# Tuning an antibody Fv against a cytoplasmic protein

The target is a cytoplasmic protein, or possibly one domain of it. The Fv sits on a site made of helical residues and neighbouring loops.

Target sequence: MQTFMPYPEFKKSAKCLDFRRLGKQRVEAMQVHRIVSGKRTEGGWINHPAVRMWWGSQDALAAYHNAMLYEWIYRGYINNMPKIPHAVDYVMPEFIGNKKFHDSHKSNLLNKDFDYYKKFGWSVERDMPYYWPVQ

Starting Fv: VH: QVHLQQSGAELMKPGASVKISCKATGYTSTDYLMEWVKQRPGHGLEWLGEISPSIGYIHYNEKFKGKATFTTDTSSNTAYMQLSSLTSEDSAVYYCSREEFKTPDQYWGQGTSVTVSS VL: DIVMTQATPSIPVTPGESVSISCRSNKSVVRFGRLYLLYWFLQRPGQSPRLLIFRATNRASGVPDRFSGSGSGTAFTLRISRVEAADVGIYFCLQLSKTLHTFGAGTKLELK

The two are predicted to dock like this:
Amino acid sequence: MQTFMPYPEFKKSAKCLDFRRLGKQRVEAMQVHRIVSGKRTEGGWINHPAVRMWWGSQDALAAYHNAMLYEWIYRGYINNMPKIPHAVDYVMPEFIGNKKFHDSHKSNLLNKDFDYYKKFGWSVERDMPYYWPVQ
Amino acid sequence: QVHLQQSGAELMKPGASVKISCKATGYTSTDYLMEWVKQRPGHGLEWLGEISPSIGYIHYNEKFKGKATFTTDTSSNTAYMQLSSLTSEDSAVYYCSREEFKTPDQYWGQGTSVTVSS
Amino acid sequence: DIVMTQATPSIPVTPGESVSISCRSNKSVVRFGRLYLLYWFLQRPGQSPRLLIFRATNRASGVPDRFSGSGSGTAFTLRISRVEAADVGIYFCLQLSKTLHTFGAGTKLELK
């Protein structure tokens, strides 16, 4: 489980993701949003770092999800998922723009599909562990 | 369903290092957090930190950073904690605690007593 | 740091009695998404801790319904109806709302 952000800009991150990551991000971001917004309080995944890093940032996460959804639709894929309403003037979480955070995501995307992601010319260390900005 | 077996009691000299193991048996996955907890006799519990090998996540309680080091061996389903530069304040029972990601299930090892002789 | 306070270190009980154990925090243990990350454990003499209640009100698997958790914000209660001899031990609360997890000092339940 991860909310991939090779770039601080949600739309730019969505535009670079391969088909499999982009499709999965729509679903996973919605699931994390249900937890951090309090709509889901039972079951698992609540203790996962990918969920814990979004505490207090539900509107930013909704914007992330909607960016993934817009890119999915723009690429011409079938969409059955709704947009998530959020405040217009939401605050970005502190990890957005952190170089170590974004570089760790680039490094891991390169490991998932080097042939696809090499075209972006990222100069990052290979095999970086994810930087998990849990509070 | 998951059982955690810790290594046996350790009698150590000041300044030494000790490595405690925590082996998981039963149905196991890699989707978990392993936590380490210290309990001194007659005292409460202190959280030392957590590790998840499948996602490359480690976090230490700042109080124990440099004292405790967490590692795993996924091929043997074993987590380790090393305590360095032992003092009498490190004499305690140490527990591993496993939290699943998929469910709210949690499991505890039986504890490992570490005694640092003066 | 979130400090968890269990003000009562020991409670003497008679089997069949009902008892309540309190836990307070100096900061809210939950507000993000209305999720209360407050847990209760029992440590019987000579044993490791056992999870009783997760997320303030949910009984862990195999825990009898005579155990119940309640509370919100900064104040939480574990209630035990019809105490049994096997319920003796130390009860801890734990907060997970911050990455630094912190325990209460414990409340010992002992037979009169």

Numbering is sequential along each chain, rather than following an antibody scheme. Binder residues always carry VH or VL, and unprefixed residues are the target's. The site covers much of I35 to Q58, along with E94 and the C-terminal W132, V134 and Q135.

All structures and effects here come from computational prediction, not measurement. Each trial is compared with the reference, meaning the best design so far.

## Trial 1: VL F32L

VL F32L, in CDR-L1, is predicted to be beneficial. The phenylalanine lies against W55 and G56, whereas leucine keeps W55 and reaches V36 and I46. The aliphatic side chain probably fits this hydrophobic patch better than a flat ring. This design becomes the reference.

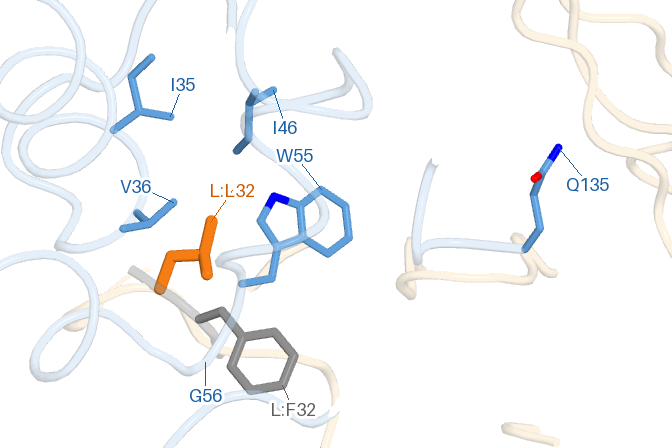
VL F32L, with the old side chain gray, the new one orange, and target residues including V36, I46 and W55 blue. Only one of the repeated predictions is pictured each time, with dashes for its possible hydrogen bonds; the description keeps to bonds found in a majority of the models.

## Trial 2: VL L32S

The prediction for VL L32S is neutral, so leucine stays. Serine gives up I46 and W55 but hydrogen-bonds to the backbone of I35, V36 and G38. These polar contacts may offset the lost hydrophobic packing.

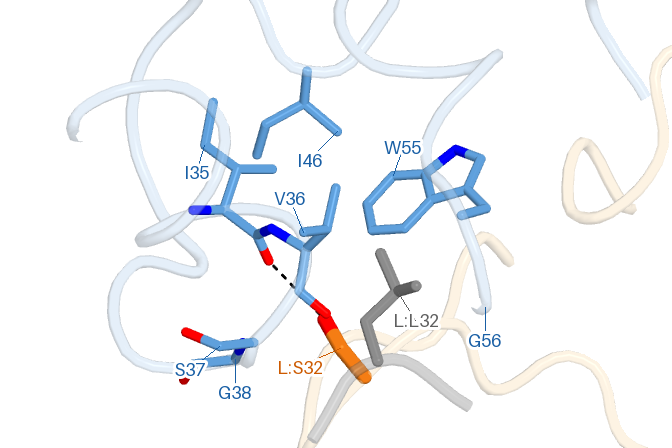
VL L32S with target I35, V36, S37 and G38.

## Trial 3: VH L33F and VL G33Q

Together, VH L33F and VL G33Q are predicted to be strongly deleterious. In the reference, VH L33 in CDR-H1 rests on N47, and VL G33 in CDR-L1 grazes V36, S37, G38 and Q58. The variant cannot be placed reliably on the target, so there are no new contacts to interpret.

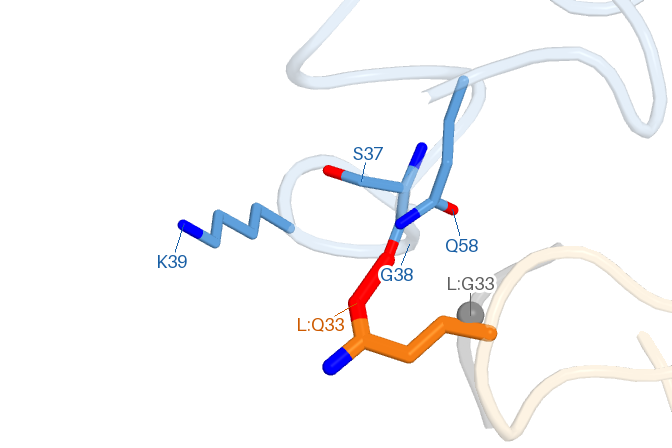
VL G33Q with target S37, G38, K39 and Q58.

## Trial 4: VH Y57F and VL T99S

Pairing VH Y57F with VL T99S is predicted to be beneficial. Without its hydroxyl, the CDR-H2 ring leaves Q135 but still covers the nonpolar P49, W132 and V134. In CDR-L3, serine settles against Q135, which threonine only brushes, and VL K98 gains contact with R52 and V134. Neither change can be credited alone, and both are carried forward.

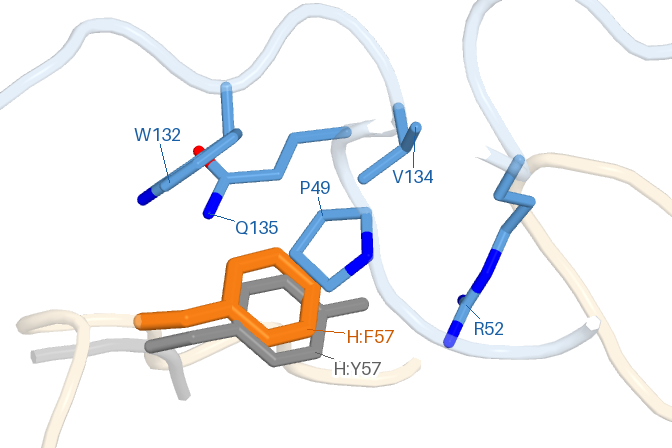
VH Y57F with target P49, W132, V134 and Q135.

## Trial 5: VL R55K and VL S97T

A beneficial effect is predicted for VL R55K with VL S97T. Lysine in CDR-L2 preserves arginine's hydrogen bond to the T41 backbone. Threonine in CDR-L3 stays lightly against W55 and now also skims R52. Elsewhere, VL F54 gains E42 and VL K98 loses V134. These small shifts do not clearly explain the gain. Both changes join the reference.

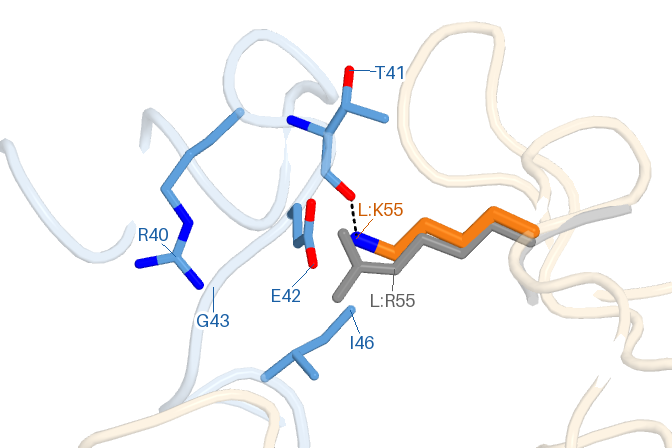
VL R55K with target R40, T41, E42 and G43.

## Trial 6: VL L32I

VL L32I is predicted to be deleterious. Isoleucine meets the same V36, I46 and W55, so its direct partners offer no explanation. Its branching close to the backbone may nudge the pose: VL L35 loses G38, VL F54 loses E42 and VH P104 loses G43, although other contacts form.

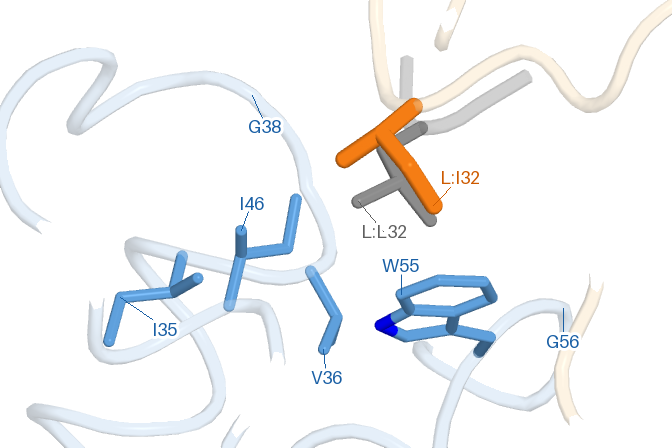
VL L32I with target V36, I46 and W55.

## Trial 7: VH L33V and VL F54D

Combining VH L33V and VL F54D gives a deleterious prediction. The shorter valine no longer reaches N47. Aspartate at the framework position loses the ring's packing on T41 and E42, and may be repelled by that glutamate. The VL K55 hydrogen bond and a salt bridge from VL K98 to E94 also disappear.

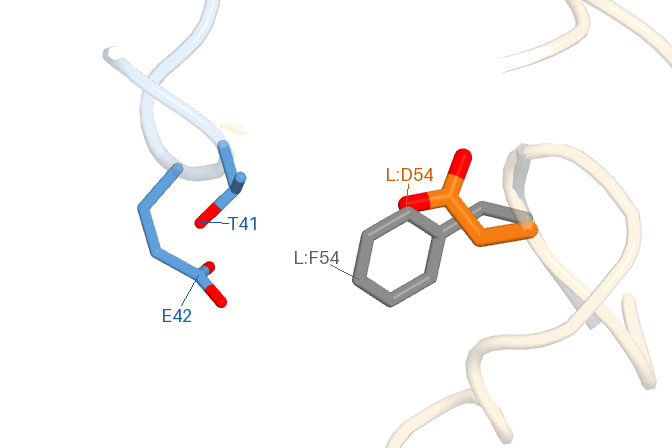
VL F54D with target T41 and E42.

## Trial 8: VH I58G and VL G33D

VH I58G plus VL G33D is predicted to be strongly deleterious. CDR-H2 loses the backbone hydrogen bonds from VH I58 to Q135 and from VH I55 to W132, perhaps because glycine loosens the loop. VL D33 retains only a glancing contact with S37. Either change could be responsible.

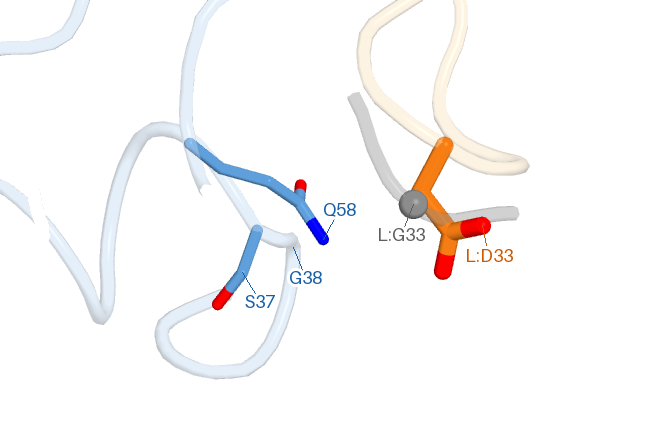
VL G33D with target S37, G38 and Q58.

## Trial 9: VH H59V and VH K102Y

The predicted effect of VH H59V in CDR-H2 and VH K102Y in CDR-H3 is deleterious. They keep their respective partners, Q135 and W45, so the local contacts explain little. Loss of the salt bridge between VL K98 and E94 may contribute.

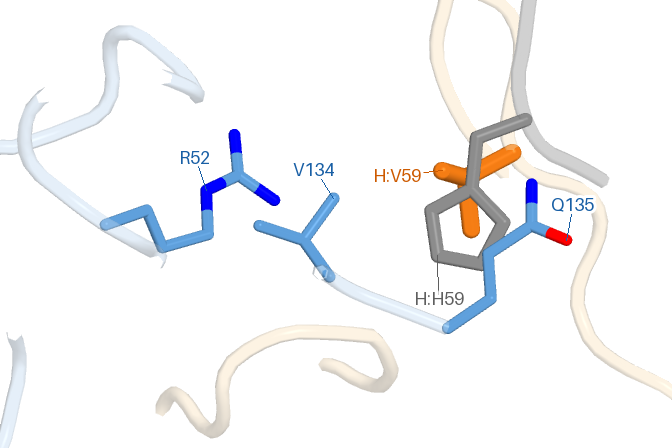
VH H59V with target R52, V134 and Q135.

## Trial 10: VL L37W and VL S99Y

Introducing VL L37W and VL S99Y is predicted to be highly deleterious. Tryptophan in CDR-L1 keeps W55 and adds I46, while tyrosine trades Q135 for V134 and a hydrogen bond to E94. However, VL L32 loses I46, VL L96 loses W55 and VL K98 loses its salt bridge. The large rings seem to displace their neighbours from existing partners.

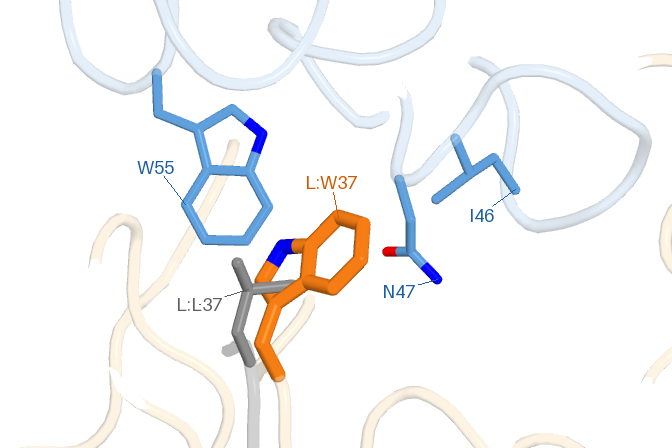
VL L37W with target I46, N47 and W55.

## Trial 11: VL L32N and VL L37F

For VL L32N with VL L37F, the prediction is strongly deleterious. Phenylalanine still contacts W55, but the polar asparagine holds only V36, letting go of I46 and W55. The VL K55 hydrogen bond and VL K98 salt bridge go too. Unlike serine in trial 2, asparagine gains no compensating hydrogen bonds, which may account for part of the drop.

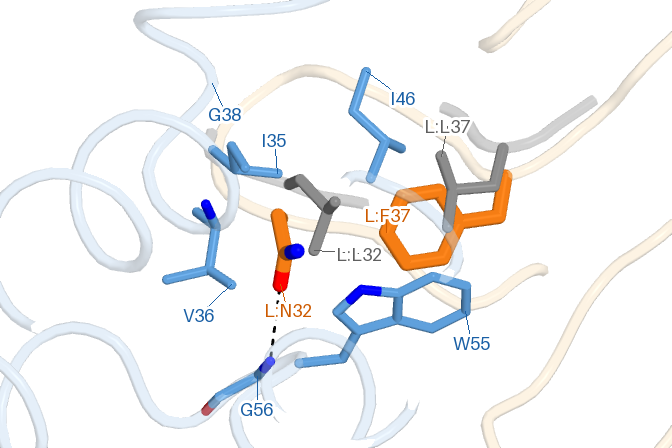
VL L32N and VL L37F with target V36, I46 and W55.

## Trial 12: VH P104R and VL K55S

VH P104R and VL K55S are predicted to be neutral together, leaving the reference unchanged. Arginine in CDR-H3 keeps proline's contact with G43 and adds I46. Serine loses the hydrogen bond to the T41 backbone, but VL N58 forms one instead, plausibly making up for it.

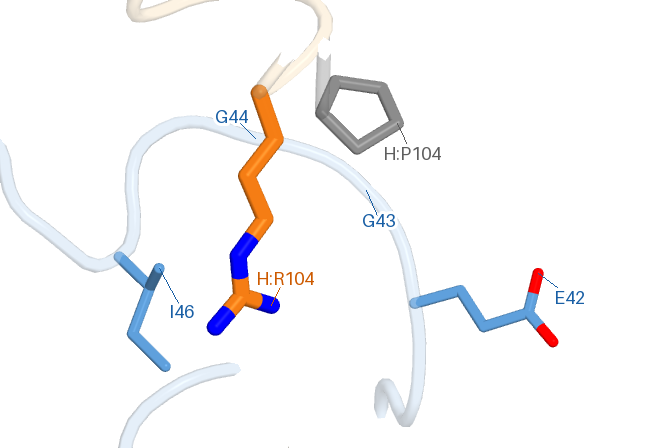
VH P104R with target G43, G44 and I46.

## Trial 13: VL R34G and VL N58L

A deleterious effect is predicted for VL R34G in CDR-L1 with VL N58L in CDR-L2. Both original residues touch T41 only lightly. Leucine now packs against it, while glycine has no stable contact and the adjacent VL L35 loses G38. A more flexible CDR-L1 is one possible cause, but the changes are not separated.

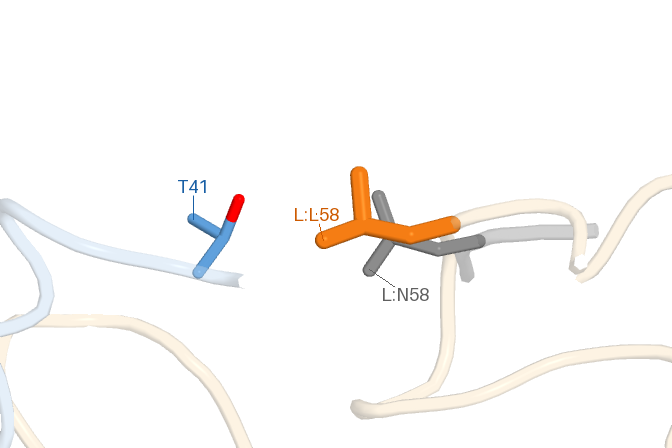
VL N58L with target T41.

## Trial 14: VL L32S and VL S99T

VL L32S with VL S99T is predicted to be strongly deleterious. VL S32 again gives up I46 and W55, but now hydrogen-bonds only to the V36 backbone. VL T99 loses Q135, and VL K98 no longer packs against R52. Since VL L32S is neutral in trial 2, the cost may come from the threonine, the altered background or both.

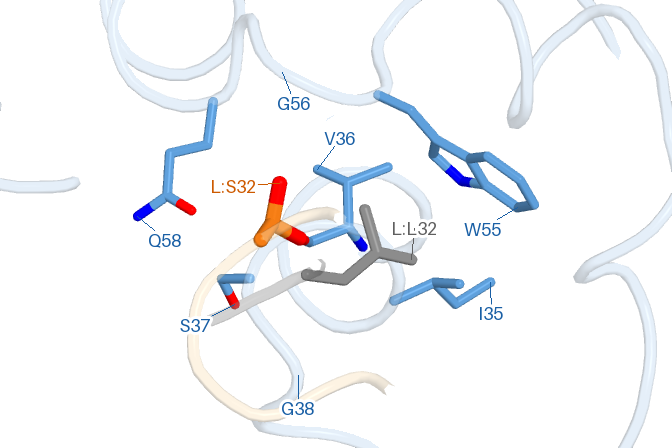
VL L32S with target V36, S37 and W55.

## Trial 15: VH T103L and VL L37D

The pair VH T103L and VL L37D has a strongly deleterious predicted effect. The CDR-H3 position stays peripheral, near G44. Aspartate still meets W55, but placing a charge on that hydrophobic surface probably carries a desolvation cost. VL L32 also loses I46, and the VL K55 hydrogen bond and VL K98 salt bridge break.

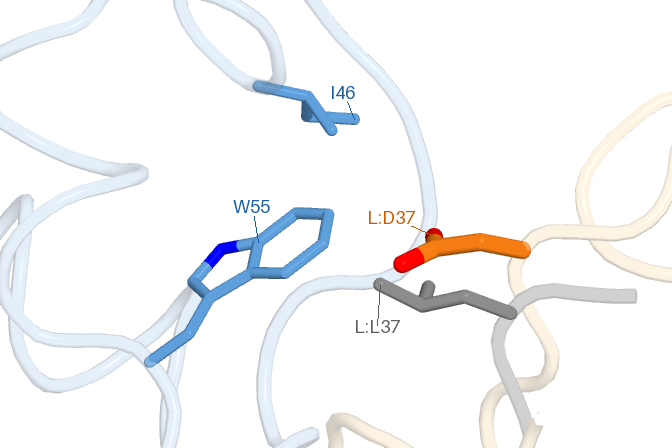
VL L37D with target I46 and W55.

## Trial 16: VL G33T

On its own, VL G33T is predicted to be strongly deleterious. Threonine replaces glycine's light contacts with a hydrogen bond to the S37 backbone, and CDR-H3 gains hydrogen bonds to G44 and W45, while VL F54 loses E42. These contacts do not explain so large a drop. CDR-L1 may need glycine's small size or backbone freedom, which would also fit trials 3 and 8.

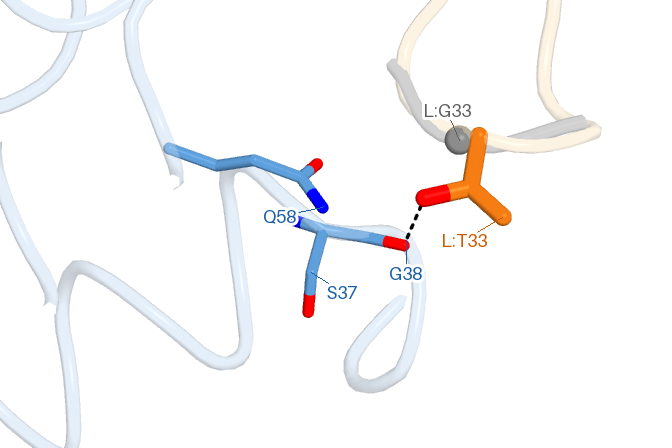
VL G33T with target S37, G38 and Q58.

## The resulting design

The best design is the reference from trial 5, carrying VH Y57F, VL F32L, VL R55K, VL S97T and VL T99S. It is predicted to be far better than the start, with a confidently modelled interface.

Final Fv: VH: QVHLQQSGAELMKPGASVKISCKATGYTSTDYLMEWVKQRPGHGLEWLGEISPSIGFIHYNEKFKGKATFTTDTSSNTAYMQLSSLTSEDSAVYYCSREEFKTPDQYWGQGTSVTVSS VL: DIVMTQATPSIPVTPGESVSISCRSNKSVVRLGRLYLLYWFLQRPGQSPRLLIFKATNRASGVPDRFSGSGSGTAFTLRISRVEAADVGIYFCLQLTKSLHTFGAGTKLELK

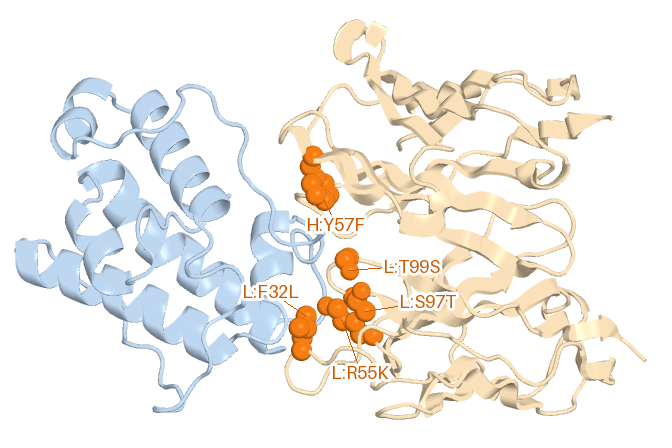
The whole final complex, with the target pale blue, the binder pale orange and the side chains that differ from the start as orange spheres.

## What this target wants from a binder

The predictions favor medium-sized hydrophobic side chains around W55: VL L32, which also spans V36 and I46, supported by VL L37 and VL L96. Leucine is preferred to phenylalanine or isoleucine at VL position 32, although serine matches it in one background. Next door, they favor keeping VL G33.

On P49 and W132, the favored design places the nonpolar VH I55 and VH F57, with the small VL S99 against nearby Q135. The loop around T41 appears to suit the aromatic VL F54 and a hydrogen-bond donor such as VL K55.

Complementary charges pair VH E50 with R52 and VL K98 with E94. VH F101 holds W45 through both packing and a backbone hydrogen bond, and VH E99 hydrogen-bonds to N47. These positions are never varied, so their importance is inferred from the modelled structure alone.

The predictions argue against replacing VL G33. Less firmly, because the evidence comes from paired changes, they disfavor aromatic or acidic replacements for VL L37, larger residues in place of VL S99, and glycine in place of VH I58 or VL R34. Added contacts alone are a poor guide here, so check what the neighbouring residues lose.